Engineer: The target is bacterial phosphoserine phosphatase, and the starting binder is a 78-residue minibinder.
Target sequence: MTTAFAFDLDGTITREEILPIIAAELDLEREMLTLTELTLSGAIDFEDSFRLRCAILRAVPISEVRRIVQRVQLAEHLVEFIQARPDDCYVVTGNLDVWVAPILDRLGCRSFTSVAKAQGDTLLNVASVLNKSEPVRTLLPRYERVVSVGDSVNDIPMFEEAHVRVAFGGVHRPAPSLYETSDYAVYTEEALCRLLTTL
Starting binder sequence: SERERRRRELFRRYGVETFEELLEAAKEIFERIKSFEELQRVQRRLIREAAGALTPSEWRRFIDFLNELHFEWAERNQ

Analyst: Every structure and every binding effect discussed here is a computational prediction; no experimental measurement is involved.

Engineer: The first variant carries two edits in the binder, phenylalanine 19 to leucine and glutamine 40 to histidine. What do the old residues do?

Analyst: Phe19, in helix 2, has no steady contact with the target. Gln40, in helix 3, packs on the target's Asp183, hydrogen-bonds to it, and also hydrogen-bonds to the backbone of target His163. With both edits in place, predicted binding is greatly reduced, so the starting design remains the baseline. His40 turns to target Val164 and Tyr184, with a hydrogen bond to Tyr184, while the binder's Phe36 loses its contacts with Arg145, Val164 and Leu199. Losing the polar link to acidic Asp183 probably hurts, but the pair doesn't show how much each edit contributes.

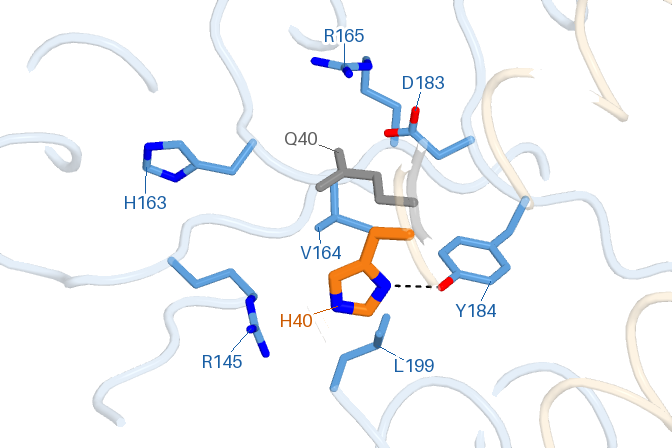
Glutamine 40 to histidine, with the old side chain in gray, the new one in orange and target residues, including His163, Asp183 and Tyr184, in blue. In every panel, a dashed line is a polar contact in that particular model; the discussion ignores those that don't recur across predictions.

Engineer: Next is tryptophan 59 to glutamate, in helix 4. Trp59 packs on target Tyr179 and hydrogen-bonds to target Tyr187. Does an acid serve there?

Analyst: Not as well: the edit is expected to reduce affinity, and Trp59 stays. Glu59 does find partners, a salt bridge with target Arg173 and a hydrogen bond to Tyr179, which it still packs on. Elsewhere, binder Arg6 gains a salt bridge with Glu180, but Gln40 loses its bond to the His163 backbone. The likely reason is that a small charged side chain can't replace the broad aromatic surface of tryptophan beside these tyrosines.

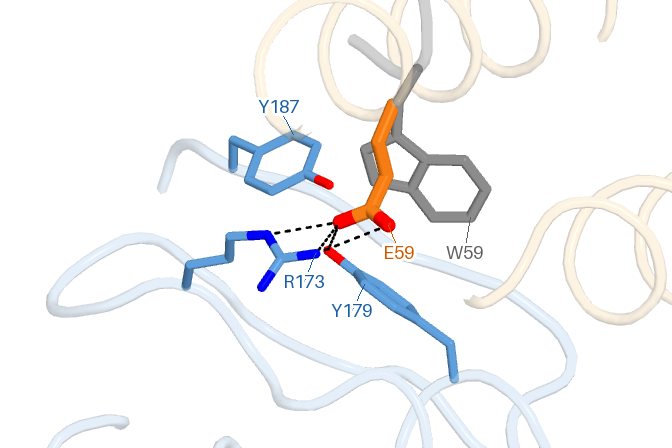
Tryptophan 59 to glutamate, near target residues Arg173, Tyr179 and Tyr187.

Engineer: Further along helix 4, what about phenylalanine 71 to glutamine?

Analyst: Phe71 packs on target Arg194, Leu195 and Thr198. Predicted affinity decreases sharply with the edit, and the baseline is unchanged. Gln71 keeps its contact with Arg194 and adds a hydrogen bond to that residue's backbone, but no longer packs on Leu195 or Thr198. One new polar bond apparently doesn't repay the lost hydrophobic contact.

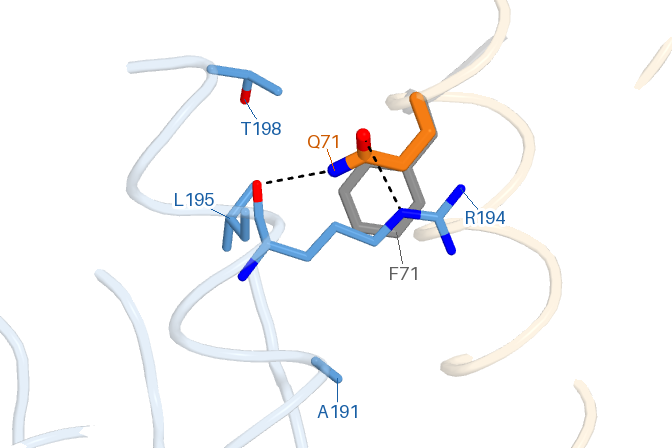
Phenylalanine 71 to glutamine, with target residues Ala191, Arg194, Leu195 and Thr198.

Engineer: One residue back, the edit is histidine 70 to alanine. What does the histidine hold?

Analyst: It packs on target Tyr184 and Leu195 and hydrogen-bonds to Tyr184 and Thr198. Without it, a large loss of affinity is predicted, so His70 is retained. The model no longer places the binder reliably, which leaves no new contacts worth reading. Alanine is too small to fill the space and has no polar side chain to bond with, which plausibly explains the loss.

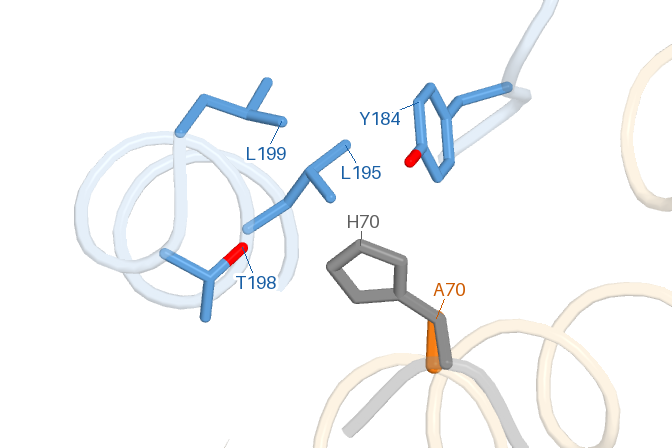
Histidine 70 to alanine, beside target residues Tyr184, Leu195, Thr198 and Leu199.

Engineer: Arginine 48 to aspartate reverses a charge in helix 3. How much does Arg48 touch?

Analyst: Very little in the baseline: it only grazes target Glu180. Even so, predicted binding is strongly reduced, and the edit is dropped. No dependable placement emerges for this variant either. A negative side chain close to negatively charged Glu180 may well be repelled, though the slight starting contact doesn't by itself account for so large an effect.

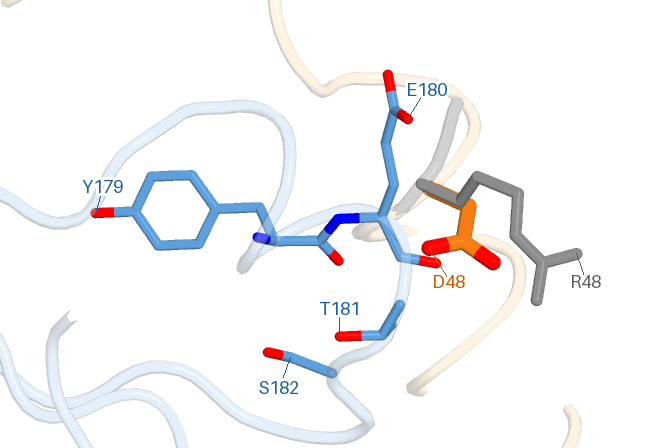
Arginine 48 to aspartate, with the variant laid onto the earlier design's pose near target residues Tyr179, Glu180, Thr181 and Ser182.

Engineer: Another variant changes that position differently, arginine 48 to histidine, together with isoleucine 63 to glutamate in helix 4. What does Ile63 contribute?

Analyst: Ile63 packs on target Ala185 and Tyr187. The combined variant is expected to reduce affinity greatly, so neither edit is kept. Its predicted placement is too uncertain to describe new contacts. Putting a charge where a greasy side chain packs is a plausible cause, but the histidine edit comes with it and the two effects can't be separated.

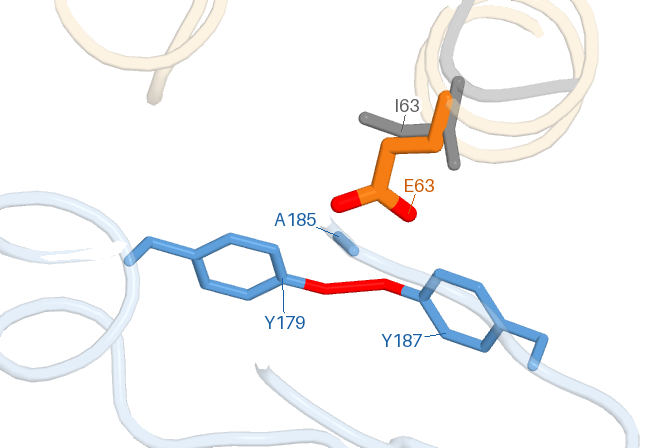
Isoleucine 63 to glutamate, near target residues Tyr179, Ala185 and Tyr187.

Engineer: Now phenylalanine 36 to tyrosine in helix 3, combined with glutamate 68 to arginine in helix 4.

Analyst: Phe36 packs on target Arg145, Val164 and Leu199, while Glu68 forms a salt bridge with target Arg194. Predicted affinity drops by a large margin, and the baseline stands. Again the model gives no trustworthy position for the binder. Arginine at 68 would set positive against positive at Arg194, a likely problem, but the tyrosine edit can't be cleared of blame.

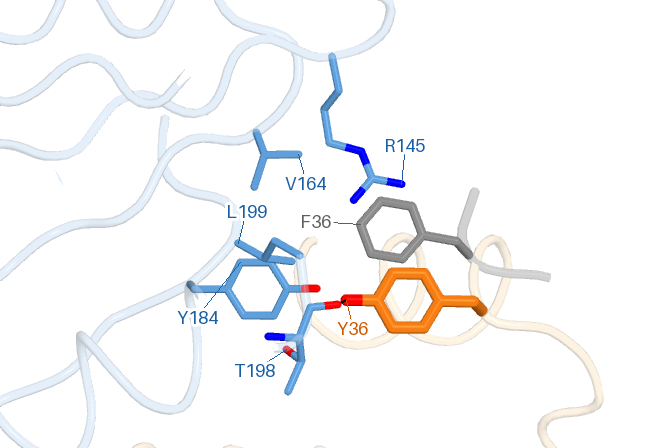
Phenylalanine 36 to tyrosine, with target residues Arg145, Val164, Tyr184, Thr198 and Leu199.

Engineer: Back to position 70, this time histidine to aspartate. It is polar, unlike alanine. Does that rescue the contacts with Tyr184, Leu195 and Thr198?

Analyst: No. Predicted binding is again much reduced, and His70 remains. The variant has no reliable placement, so its contacts stay unknown. Aspartate and alanine share one shortcoming: neither offers the histidine ring, which seems to matter here for both packing and hydrogen bonding.

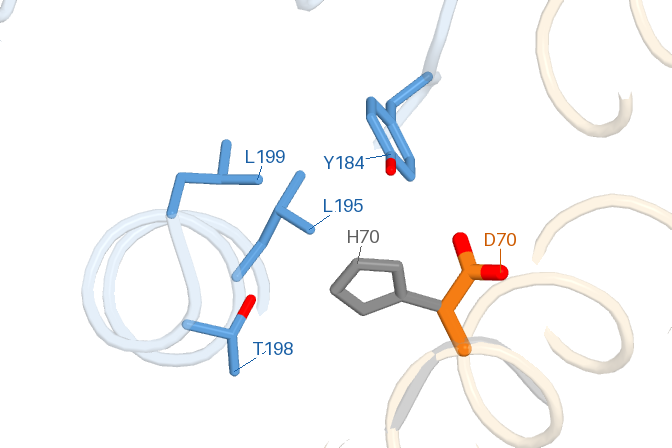
Histidine 70 to aspartate, with the variant laid onto the earlier design's pose near target residues Tyr184, Leu195, Thr198 and Leu199.

Engineer: Arginine 60 to valine, also in helix 4. The arginine packs on target Tyr187. Can valine do the same?

Analyst: Apparently not. The edit is expected to reduce affinity, and Arg60 is kept. Val60 makes no steady contact with the target. The shorter side chain probably doesn't cover Tyr187 as the long arginine does.

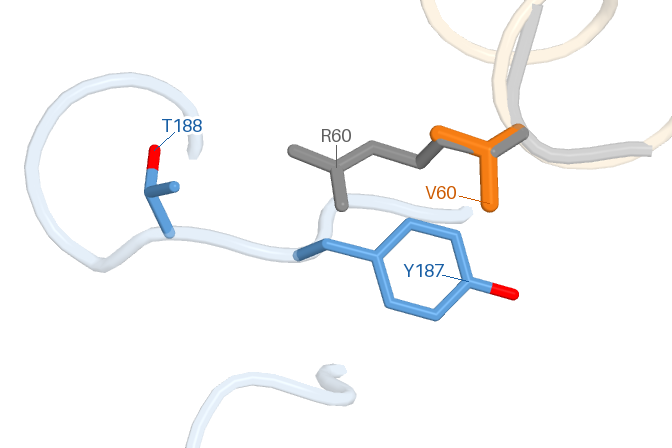
Arginine 60 to valine, beside target residues Tyr187 and Thr188.

Engineer: Alanine 51 to asparagine falls in the loop between helices 3 and 4. What is there to lose?

Analyst: Only a light touch of Ala51 on target Tyr179. With asparagine, predicted affinity increases, and the edit is carried forward: the baseline now has Asn51. The new side chain packs on Tyr179, hydrogen-bonds to the backbone of target Pro176 and forms another hydrogen bond to Glu180. A small polar side chain gives this loop bonds that alanine can't make, which likely explains the gain.

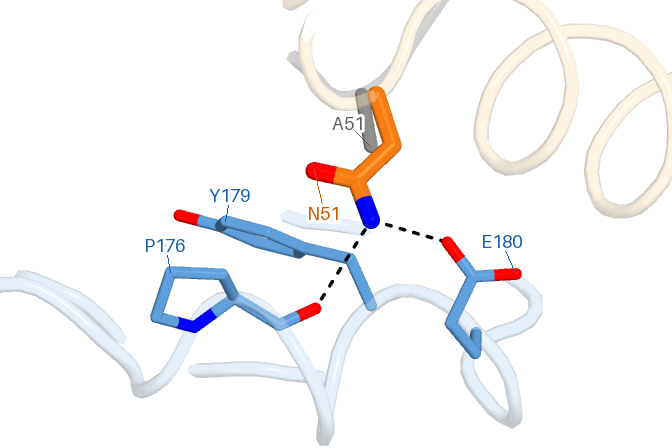
Alanine 51 to asparagine, with target residues Pro176, Tyr179 and Glu180.

Engineer: On that baseline, leucine 39 to aspartate is paired with arginine 60 to glutamine. What do those two residues touch?

Analyst: Leu39, in helix 3, just brushes target Tyr184, and Arg60 packs on Tyr187. Together the edits bring a large predicted loss of affinity, so the Asn51 design stays the baseline. The binder's position becomes unreliable in the model. Swapping a hydrophobic leucine for a charged aspartate may be costly, but the glutamine edit could contribute too.

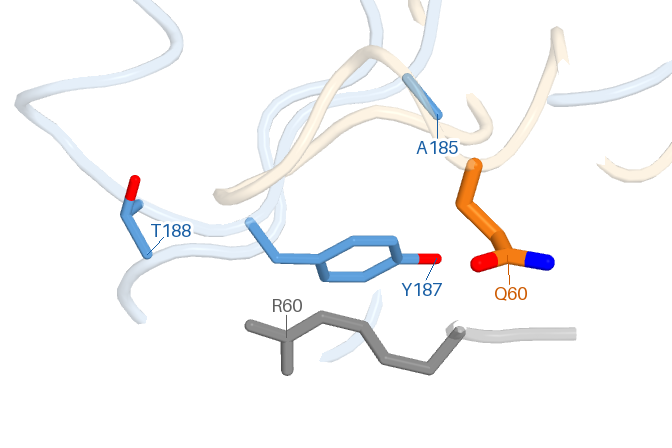
Arginine 60 to glutamine, with the variant laid onto the earlier design's pose near target residues Ala185, Tyr187 and Thr188.

Engineer: Glutamate 68 to glutamine comes with alanine 74 to leucine, both in helix 4. Glu68 has its salt bridge with target Arg194, and Ala74 packs on target Thr198.

Analyst: Predicted binding is reduced, and both edits are left out. Gln68 has no steady target contact, while Leu74 still packs on Thr198. Binder Glu75 picks up a salt bridge with Arg194, yet Phe36 loses its contacts with Arg145, Val164 and Leu199. Neutral glutamine can't form the old salt bridge, a possible reason, though the leucine's share is unknown.

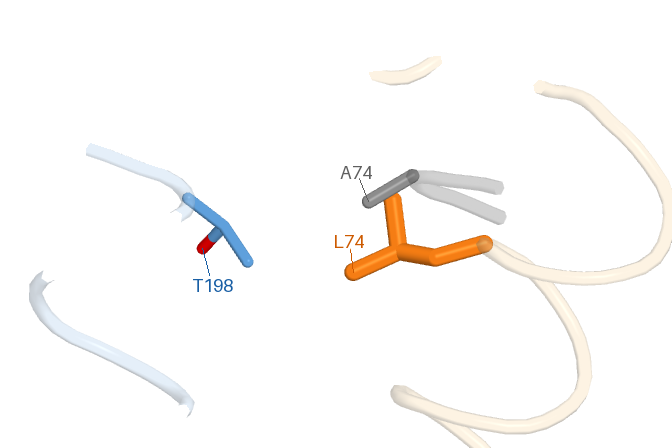
Alanine 74 to leucine, near target residue Thr198.

Engineer: Isoleucine 47 to methionine, in helix 3, trades one hydrophobic side chain for another. Ile47 packs on target Tyr179 and Tyr184.

Analyst: Predicted affinity is essentially unchanged, and the baseline keeps Ile47. Met47 packs on the same two tyrosines. Nearby, Gln40 shifts from His163 and Asp183 to Tyr184. Similar size and greasiness probably make the two side chains interchangeable here.

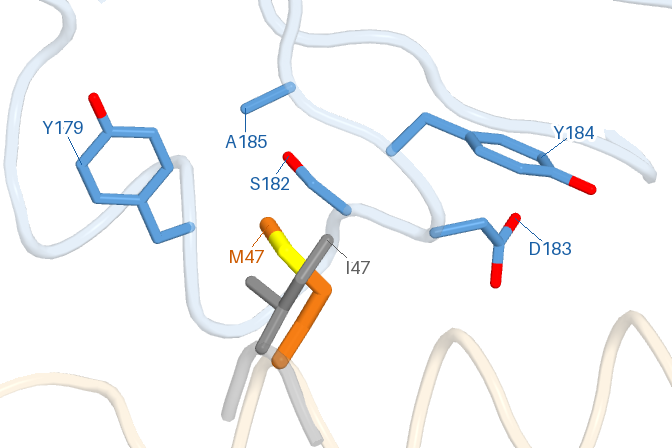
Isoleucine 47 to methionine, with target residues Tyr179, Ser182, Asp183, Tyr184 and Ala185.

Engineer: Position 40 returns as glutamine to arginine, alongside glutamine 43 to threonine, both in helix 3. Gln40 bonds to target Asp183 and the His163 backbone; Gln43 packs on target Tyr184.

Analyst: This variant is expected to enhance affinity, and both edits join Asn51 in the baseline. Arg40 forms a salt bridge with Asp183 and packs on it and Tyr184, despite lying near positively charged Arg165. Thr43 still packs on Tyr184. Binder Arg44 gains hydrogen bonds to the backbones of Thr181 and Ser182, plus a backbone-to-backbone bond with Asp183, while Phe36 loses its target contacts. Opposite charges at Arg40 and Asp183 likely help, but threonine's part isn't isolated.

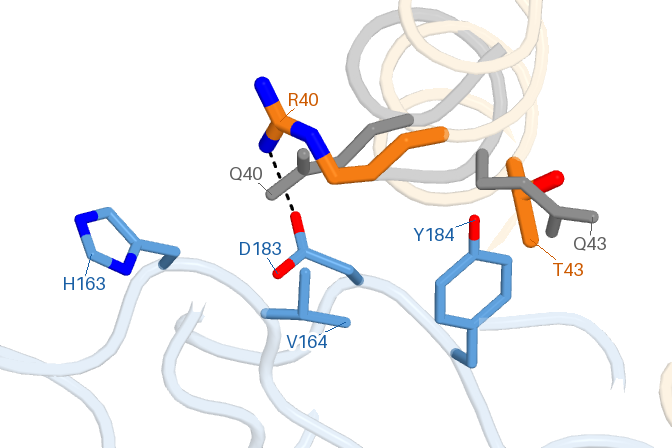
Glutamine 40 to arginine and glutamine 43 to threonine, near target residues His163, Val164, Asp183 and Tyr184.

Engineer: Arg44 now has those backbone bonds and packs on Asp183. What follows from arginine 44 to valine?

Analyst: Predicted affinity decreases greatly, and Arg44 stays. The binder takes up a different position on the target, where Val44 packs on Leu26 and Leu28. Valine's side chain can neither hydrogen-bond nor carry a charge, so it probably can't hold the old site.

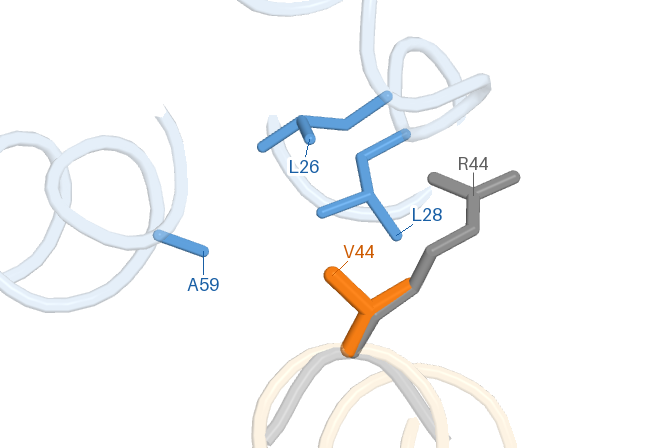
Arginine 44 to valine, with the old binder laid onto the new pose near target residues Leu26, Leu28 and Ala59.

Engineer: Which design does that leave as the overall best?

Analyst: The one with Arg40, Thr43 and Asn51, whose predicted affinity is much higher than the starting design's.
Final binder sequence: SERERRRRELFRRYGVETFEELLEAAKEIFERIKSFEELRRVTRRLIREANGALTPSEWRRFIDFLNELHFEWAERNQ

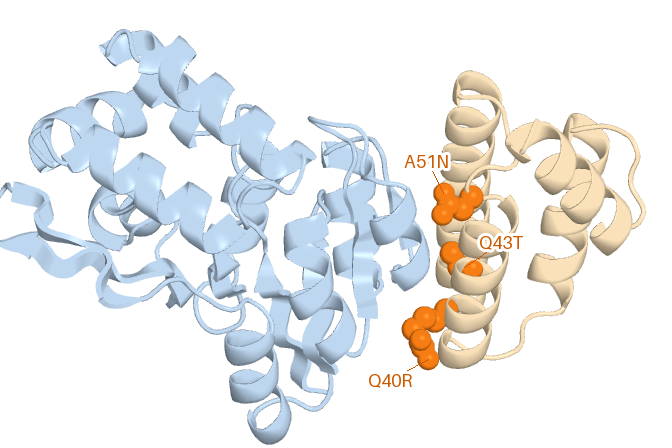
The whole final complex, with the target in pale blue, the binder in pale orange and the side chains that differ from the start as orange spheres.

Engineer: So what does this target want from a binder?

Analyst: Around Asp183, the predictions favor positive, hydrogen-bonding side chains: arginine at 44, and arginine at 40 in company with threonine at 43. Near Glu180, they favor asparagine at 51 and argue against an acid at 48, where the final model shows Arg48 in a salt bridge with Glu180.

The tyrosines want broad or greasy cover. Tryptophan at 59 is favored over glutamate, and arginine at 60 over valine. Position 47 accepts isoleucine or methionine. Isoleucine at 63 is worth keeping, though its glutamate edit was only seen beside another change.

Toward Leu195 and Thr198, histidine at 70 and phenylalanine at 71 look hard to replace: alanine and aspartate fail to stand in for the first, glutamine for the second.

Other positions are less settled. Edits at 36, 39, 68 and 74 appear only in pairs, and Phe36's early contacts are absent from the final model, so they may not be essential. Overall, the predictions favor matching charge at Asp183 and Glu180, keeping the aromatic and hydrophobic contacts, and avoiding acids or short side chains where larger ones already pack well.